# Nanobody variants against a bacterial DUF2185 protein

A phenylalanine on a β-strand, flanked by small hydrophobic side chains, marks this site on a bacterial DUF2185 domain-containing protein. The site also takes in an acidic loop and a lysine-rich loop. Every effect on binding described here, like every structure, is predicted by computation and has not been measured.

Target sequence: MKLNDESDNKPVITTRYVLDANSLITYVVYDEDGDWQFFSDEDITESDACVVSVKQILELDDSLNELDLKPGQAAERSDADAPWQTIKQKSSRNNSFAEDDEN

Starting nanobody (VHH): EVQLLESGGGEVQPGGSLRLSCAASGFTFSESLMSWYRQAPGKQREWVSEIESSGDTYYAESVKGRFTISRDNAKNTLYLQMSSLRAEDTAVYYCAKITFFGPYPFVAHWGQGTLVTVKP

The two are predicted to dock like this:
Amino acid sequence: MKLNDESDNKPVITTRYVLDANSLITYVVYDEDGDWQFFSDEDITESDACVVSVKQILELDDSLNELDLKPGQAAERSDADAPWQTIKQKSSRNNSFAEDDEN
Amino acid sequence: EVQLLESGGGEVQPGGSLRLSCAASGFTFSESLMSWYRQAPGKQREWVSEIESSGDTYYAESVKGRFTISRDNAKNTLYLQMSSLRAEDTAVYYCAKITFFGPYPFVAHWGQGTLVTVKP
């Protein structure tokens, strides 16, 4: 799925760091249900999450126009000049133990 | 509504085998990251095994070589084949749908569990 092909009004998740602090978007998720998330390098909790539209998130960063992800994929980059790299998300936290209260 | 329904638990002797099933509905099973967890009495729930949508599999060291996770995307069903069972495998086994909040994995949905008892 290309982010550019999403409806402008589709809700997506980002963080207060991206919106309020102008933090660089470095991590993007396209989940198994077809929903998008956009994160910066800060350690985050659910209280940091914000909902915006596809149109709003595309206005923040032109590099997001390059994103084409399959369900369950993510993309990351090290800085503003680095290309996006598609990655397979790993549940390494679940390899040994799970906490019942994880988000 | 997401539903996960485990079955196949029971009592076995040490060295025995069981096959657990988890019937899934209410989500795109073929695209989902699926796991088995277990919880012995008085212990933390622990990860057992995981299977990706691609079919790649992962195992806790304690079950590696004895347990086999598999999926049938046509039937929306997750499996755990357990062999060479030991007393320490006695637990309630849970099917789990995994998702991500950013880079952080978590269990989005749990099944109700199925009890496996390995007699000492």
């Amino acid at each position: 799925m290309k982010l550019n092909d999403e409806s402008d009004n589709k809700p997506v998740i980002t963080t207060r760091y991206v919106l309020d602090a102008n933090s660089l978007i470095t991590y993007v998720v396209y989940d198994e249900d077809g929903d998008w998330q956009f994160f910066s390098d800060e350690d985050i909790t659910e209280s940091d999450a914000c909902v915006v539209s596809v149109k709003q998130i595309l206005e923040l960063d032109d590099s997001l126009n390059e994103l084409d992800l399959k369900p369950g994929q993510a993309a990351e980059r090290s800085d503003a000049d680095a290309p996006w790299q598609t990655i397979k998300q790993k549940s390494s936290r679940n390899n040994s133990f799970a906490e019942d209260d994880e988000n | 509504e997401v539903q996960l329904l485990e079955s196949g638990g029971g009592e076995v002797q040490p060295g025995g085998s069981l096959r657990l099933s988890c019937a899934a509905s209410g989500f795109t099973f073929s695209e989902s990251l699926m796991s088995w967890y277990r919880q012995a009495p008085g212990k933390q729930r622990e990860w057992v095994s995981e299977i990706e949508s691609s079919g790649d599999t992962y195992y806790a060291e304690s079950v590696k070589g004895r347990f086999t996770i598999s999926r049938d995307n046509a039937k929306n069903t997750l499996y755990l084949q357990m062999s060479s069972l030991r007393a320490e495998d006695t637990a309630v086994y849970y099917c789990a749908k995994i998702t991500f909040f950013g880079p952080y994995p978590f269990v989005a949905h749990w099944g109700q569990g199925t009890l496996v008892t390995v007699k000492p």

Numbering runs sequentially along each chain and follows no antibody scheme. Every swap is in the binder, and each design is compared with the baseline, the best design up to that point.

## 1. E52K and F106Y

E52 in CDR2 forms a salt bridge with target K88, while F106 in CDR3 has no lasting target contact. With lysine and tyrosine in their places, the design ranks far worse. No reliable binding geometry emerges. Repulsion between the new lysine and target K88 is plausible, although the two swaps cannot be separated.

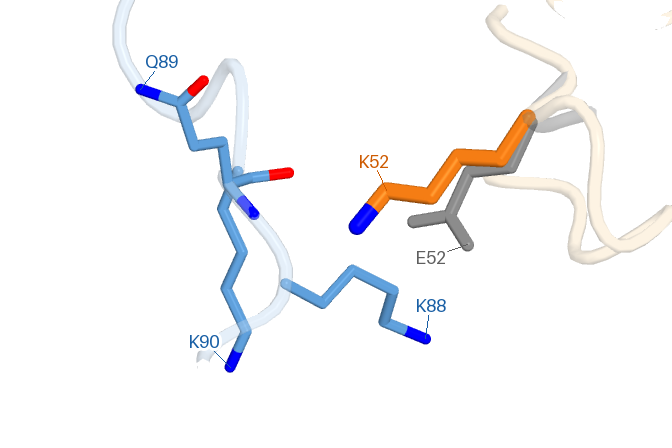
E52K overlaid on the earlier pose near target K88, Q89 and K90, with the old side chain gray, the new one orange and target residues blue. These views use one predicted model apiece and draw its polar contacts as dashes; the description keeps to bonds found in a majority of the models.

## 2. P103I and F106S

In CDR3, isoleucine replaces P103, which rests against target Y27, and serine replaces F106, which has no steady partner. Predicted affinity falls steeply, and the binder's placement becomes uncertain. Losing either the rigid proline or the aromatic ring might unsettle the loop.

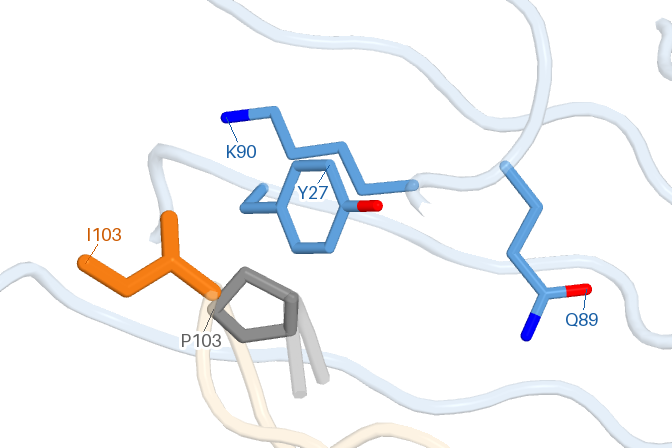
P103I beside target Y27, Q89 and K90.

## 3. F101Y

F101 in CDR3 nestles among target F39, I44, T45, E46 and A49, and tyrosine adds only a hydroxyl to its ring. Predicted binding is much weaker. The complex has no dependable arrangement, which suggests that this largely nonpolar pocket lacks room or a hydrogen-bond partner for the hydroxyl.

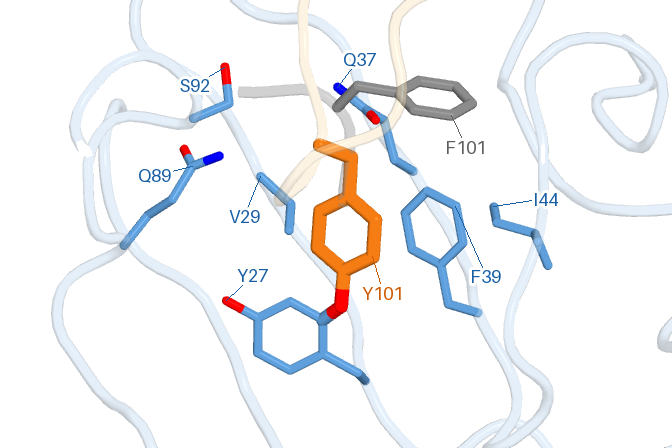
F101Y with target V29, Q37, F39 and I44.

## 4. G102H

Histidine replaces G102, a CDR3 residue whose backbone hydrogen-bonds to target Q37 and Q89. The design scores far below the baseline and cannot be placed with confidence. Glycine probably permits a close approach or backbone turn that a bulky side chain prevents.

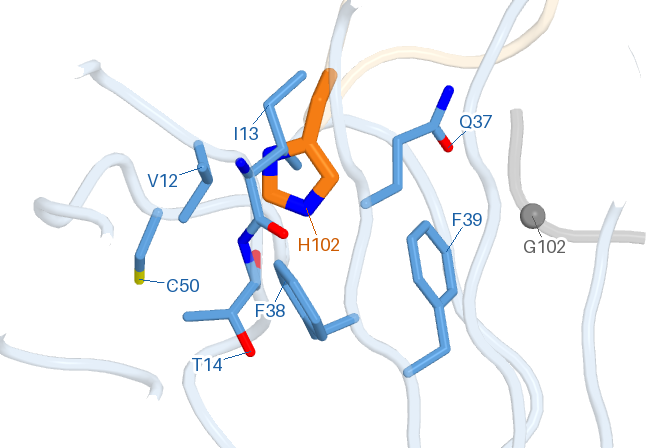
G102H overlaid on the earlier pose, near target I13, Q37 and F39.

## 5. P103R

The proline lying against target Y27 now becomes arginine. Predicted affinity rises, and this design becomes the baseline. R103 keeps the Y27 contact and adds a salt bridge to target E76, while binder Y104 loses touch with target I44. Arginine seems to suit both strand residues, offering its hydrocarbon stem to the ring and its charged tip to the carboxylate.

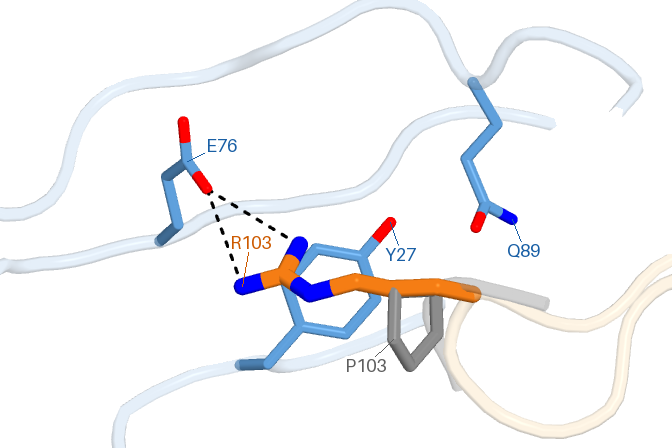
P103R with target Y27, E76 and Q89.

## 6. R103Y

Tyrosine takes the place of the arginine that engages target Y27 and E76. The modelled interaction gets much weaker, with no trustworthy pose. Tyrosine cannot form the salt bridge, but neither can proline, so its broad ring may also fit poorly.

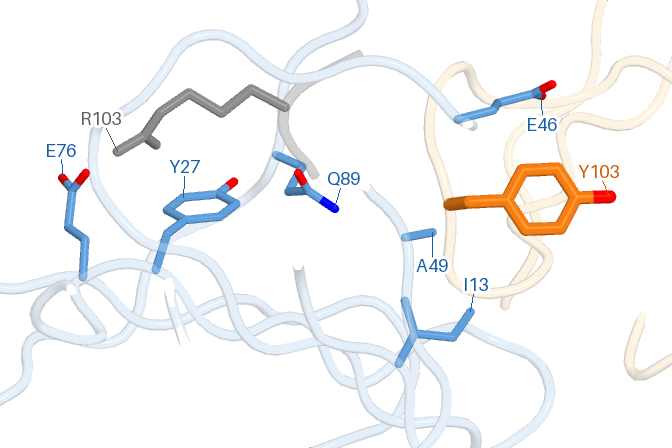
R103Y overlaid on the earlier pose, near target Y27, E46 and E76.

## 7. S32Y

Binder S32 in CDR1, which only grazes target E32, is enlarged to tyrosine. This design ranks far worse. Its binding geometry is unresolved, so crowding against the acidic loop is only a tentative explanation.

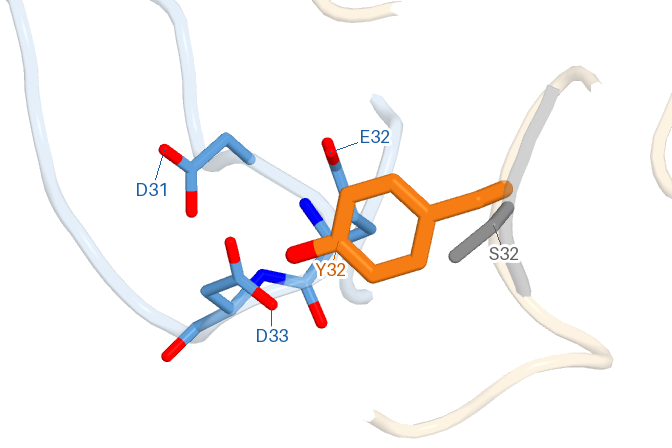
S32Y overlaid on the earlier pose, beside target D31, E32 and D33.

## 8. T99S and Y104K

In CDR3, T99 hydrogen-bonds to target E32, and Y104 has no persistent contact in this baseline. With serine and lysine there, predicted binding is stronger, and both swaps are carried forward. S99 retains the hydrogen bond, while K104 finds no steady partner.

New contacts appear in the framework: binder Y37 meets target A98, binder Q44 meets target F97, and binder R45 forms a backbone hydrogen bond with target A98. The local contacts do not explain the gain, and neither swap can be credited alone.

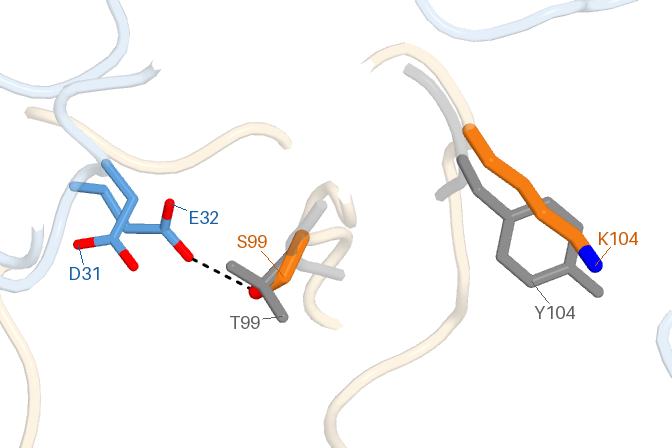
T99S and Y104K, with target D31 and E32.

## 9. F101T

Small, polar threonine replaces the ring seated among target F39, I44, T45, E46 and A49. Predicted affinity falls. The binder adopts a different pose in which T101 has no stable contact, probably because it is too short to fill the pocket.

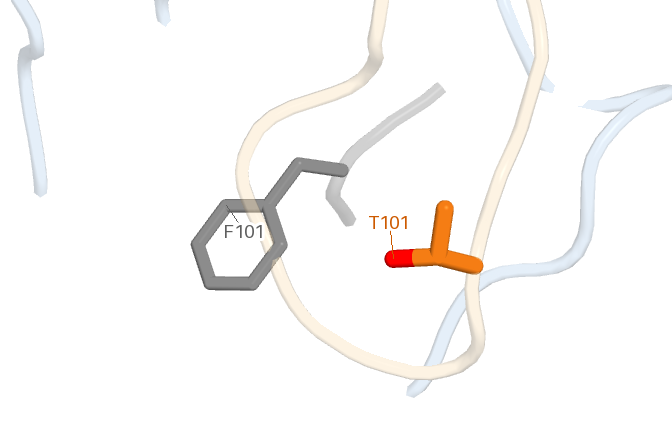
F101T with the old binder overlaid on the new pose and no target residue close enough to draw.

## 10. E31F and F101I

E31 in CDR1 lies against target E32 and P71 and becomes phenylalanine, while F101 in the pocket beside target F39 becomes isoleucine. The pair scores below the baseline. F31 keeps the same partners, but I101 only skims target Q37, F39 and I44. Binder W47 and W110 also lose contacts with target S96 and A98, respectively. An underfilled pocket is a likely cause, though neither swap is isolated.

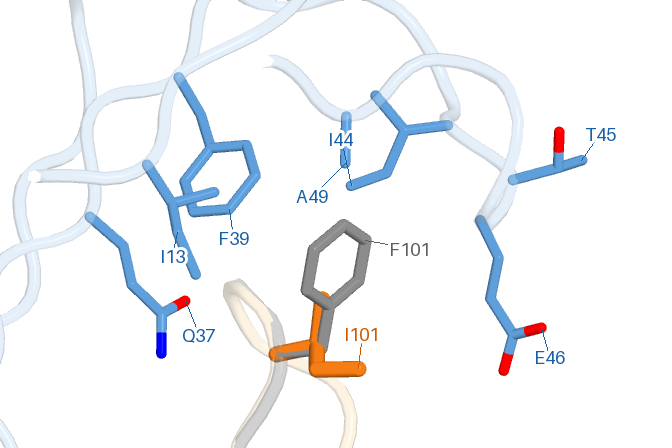
F101I among target Q37, F39, I44 and A49.

## 11. S32Y

Tyrosine again replaces the serine that brushes target E32, now in the baseline carrying S99 and K104. Predicted binding is far weaker. Y32 presses against target E32, but the pose shifts, separating binder E31 from target P71 and binder Q44 and R45 from target F97 and A98. The ring apparently fits only by displacing the binder.

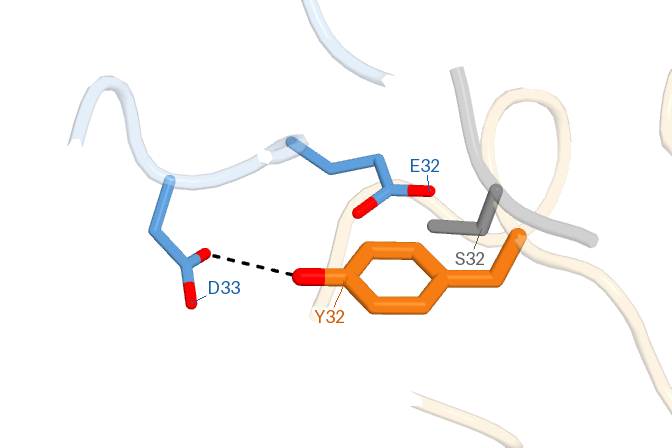
S32Y beside target E32 and D33.

## 12. S32R

The same serine, at the edge of target E32, becomes positively charged arginine. The design ranks far worse than the baseline. R32 forms salt bridges with target E32 and D33, yet binder E31, R45 and K97 lose their packing against target P71, A98 and E32, respectively. Arginine may crowd an acidic patch that K97 already serves, so a complementary charge need not help.

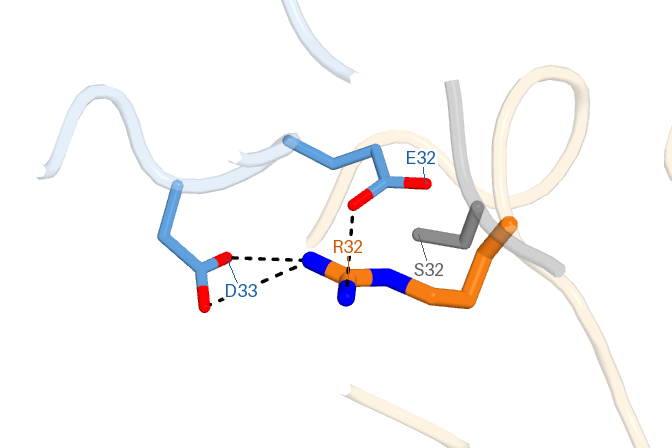
S32R with target E32 and D33.

## 13. F101R

Arginine is swapped for the phenylalanine held by target F39, I44 and their neighbours. Predicted affinity drops sharply, and no convincing pose remains. Burying a charge among these nonpolar side chains is probably costly, even with target E46 nearby.

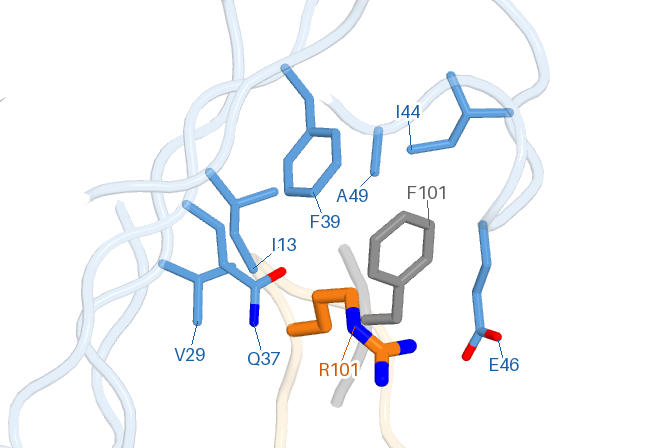
F101R overlaid on the earlier pose, near target F39, I44, E46 and A49.

## 14. F100L and P105F

In CDR3, F100 lies along target Q89, K90 and S91 and hydrogen-bonds through its backbone to target Q37, while P105 touches target S91. With leucine and phenylalanine substituted, the modelled interaction gets far weaker. The binder has no well-defined placement. Reduced packing at 100 or added bulk at 105 could be responsible.

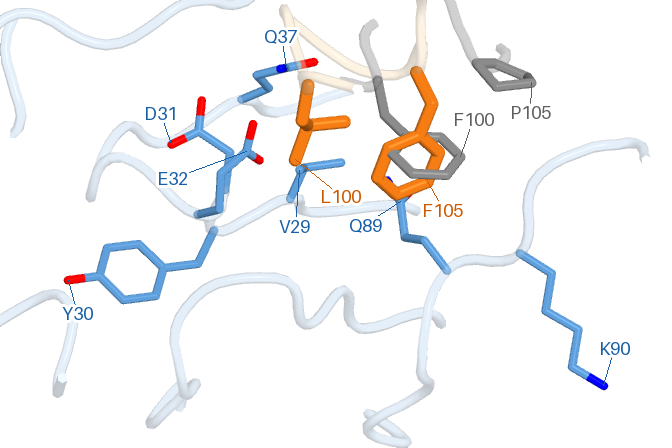
F100L and P105F overlaid on the earlier pose, near target Q37, Q89 and K90.

## 15. F100P and P105H

The same two residues, which line target Q89 to S91, become proline and histidine. This design scores far below the baseline and yields no credible pose. Proline at 100 removes both the aromatic ring and the backbone NH, while histidine at 105 releases a backbone constraint. Either might distort CDR3.

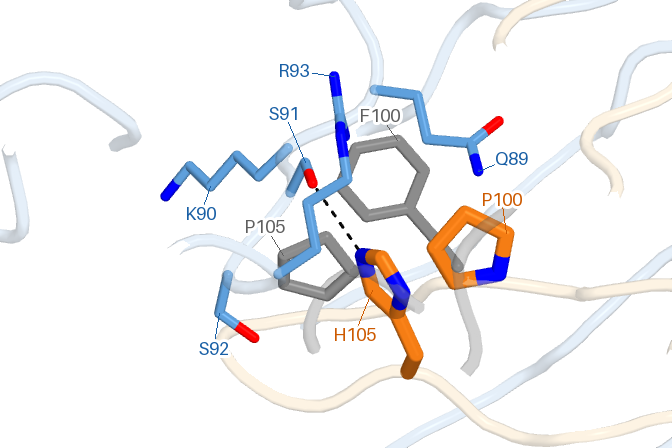
F100P and P105H alongside target Q89 to R93.

## 16. S32D and S99D

Aspartate replaces both S32, which lightly contacts target E32, and S99, which hydrogen-bonds to it. Predicted binding is weaker. In a different pose, both aspartates form salt bridges with target K90, but D32 sits near the like charge of target E32. Repulsion from the acidic loop may outweigh the new pairings.

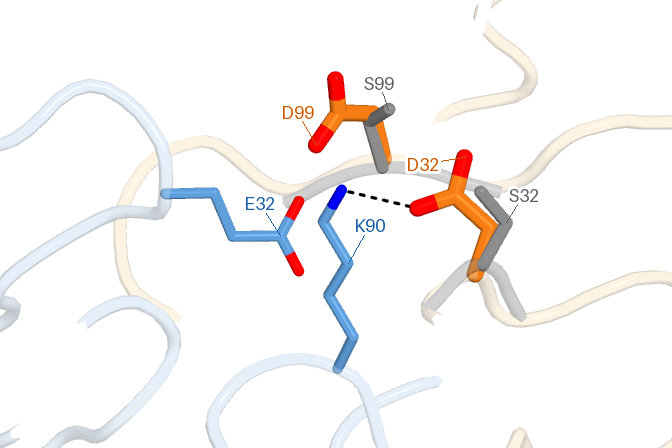
S32D and S99D near target E32 and K90, with the old binder overlaid on the new pose.

## 17. L33V and F101L

L33 in CDR1, in marginal contact with target S91, becomes valine, and F101 in the target F39 pocket becomes leucine. Predicted affinity falls a long way. V33 remains marginal, and L101 meets target F39 and E46 without the ring's contacts to I44, T45 and A49. The pose shifts, and framework contacts with target F97 and A98 disappear. Incomplete pocket filling would fit the other swaps at 101, although L33V may contribute.

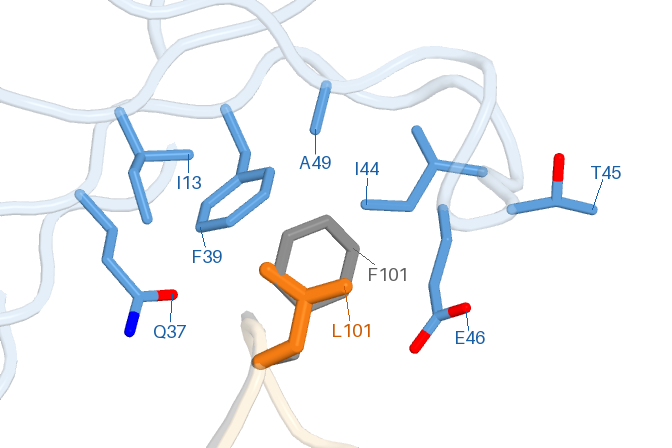
F101L among target F39, I44, E46 and A49.

## 18. F101Y

The ring that contacts target F39, I44, T45, E46 and A49 again gains a hydroxyl, this time alongside binder S99, R103 and K104. The design ranks far worse and lacks a reliable pose. The same result in two backgrounds suggests that the pocket itself disfavors tyrosine.

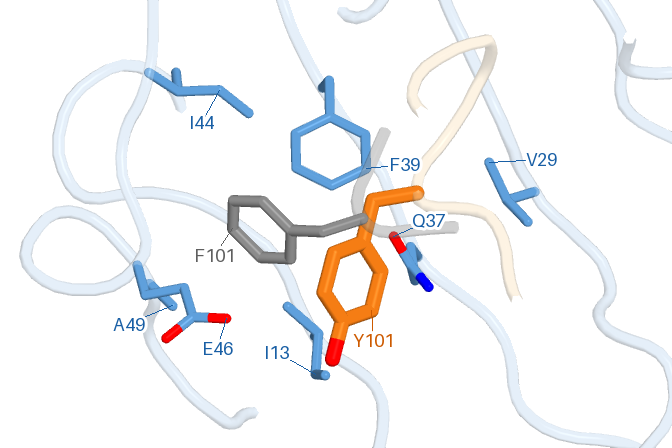
F101Y overlaid on the earlier pose, near target I13, F39, I44 and A49.

## 19. E31Y

Tyrosine replaces the CDR1 glutamate that rests against target E32 and P71. The modelled interaction gets stronger, and the swap is kept. Y31 has the same partners, while binder Y37, Q44 and R45 lose their contacts with target F97 and A98. The gain plausibly comes from removing a negative charge beside target E32 and offering an aromatic face to P71.

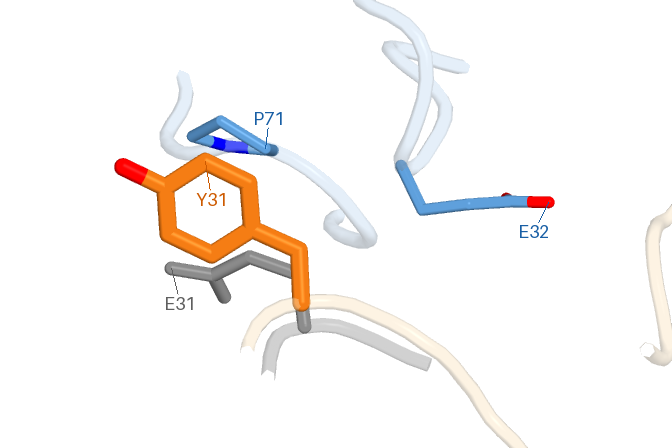
E31Y beside target E32 and P71.

## The final design

Design 19 is the best overall. It carries E31Y, T99S, P103R and Y104K and ranks far better than the start, although its predicted interface is only moderately confident.

Final sequence: EVQLLESGGGEVQPGGSLRLSCAASGFTFSYSLMSWYRQAPGKQREWVSEIESSGDTYYAESVKGRFTISRDNAKNTLYLQMSSLRAEDTAVYYCAKISFFGRKPFVAHWGQGTLVTVKP

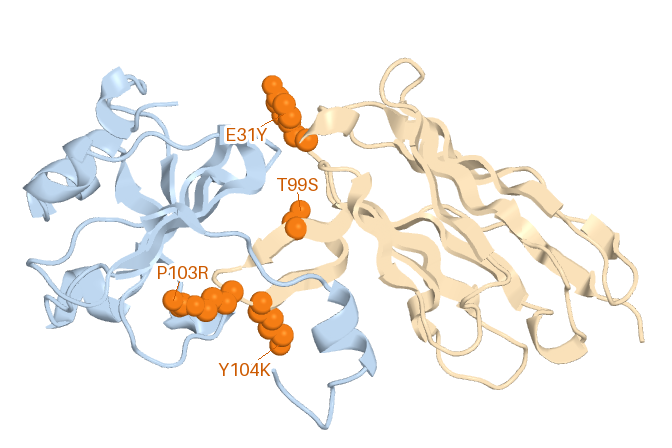
The final complex, with the target pale blue, the binder pale orange and side chains that differ from the start as orange spheres.

## What the predictions favor

CDR3 carries the core of the modelled interface. The predictions favor phenylalanine at 101 for the pocket around target F39, since every design with a smaller, polar or charged replacement ranks lower. They favor glycine at 102, whose backbone reaches target Q37 and Q89, and arginine at 103, which spans target Y27 and E76. F100 and P105 seem worth keeping against the lysine-rich loop, although they are only ever changed together.

Around this core, the favored residues match the local charge. Binder K97 pairs with target E32 and D33, a small hydroxyl side chain at 99 hydrogen-bonds to target E32, and tyrosine at 31 covers target E32 and P71. In CDR2, acidic E52 and D56 pair with target K88, supported by hydrogen bonds from binder Y58 to target K88 and from binder E50 to target S91. Framework W47 and A60 meet target F97, but contacts in that region vary between designs and are a less certain guide.

The predictions argue against bulk at binder positions 32 and 102 and against tyrosine at 101 or 103. On the weaker evidence of paired swaps, they also disfavor a positive charge facing target K88 and added acids facing target E32. A new salt bridge or packing contact appears to be a poor trade when it disturbs the surrounding interface.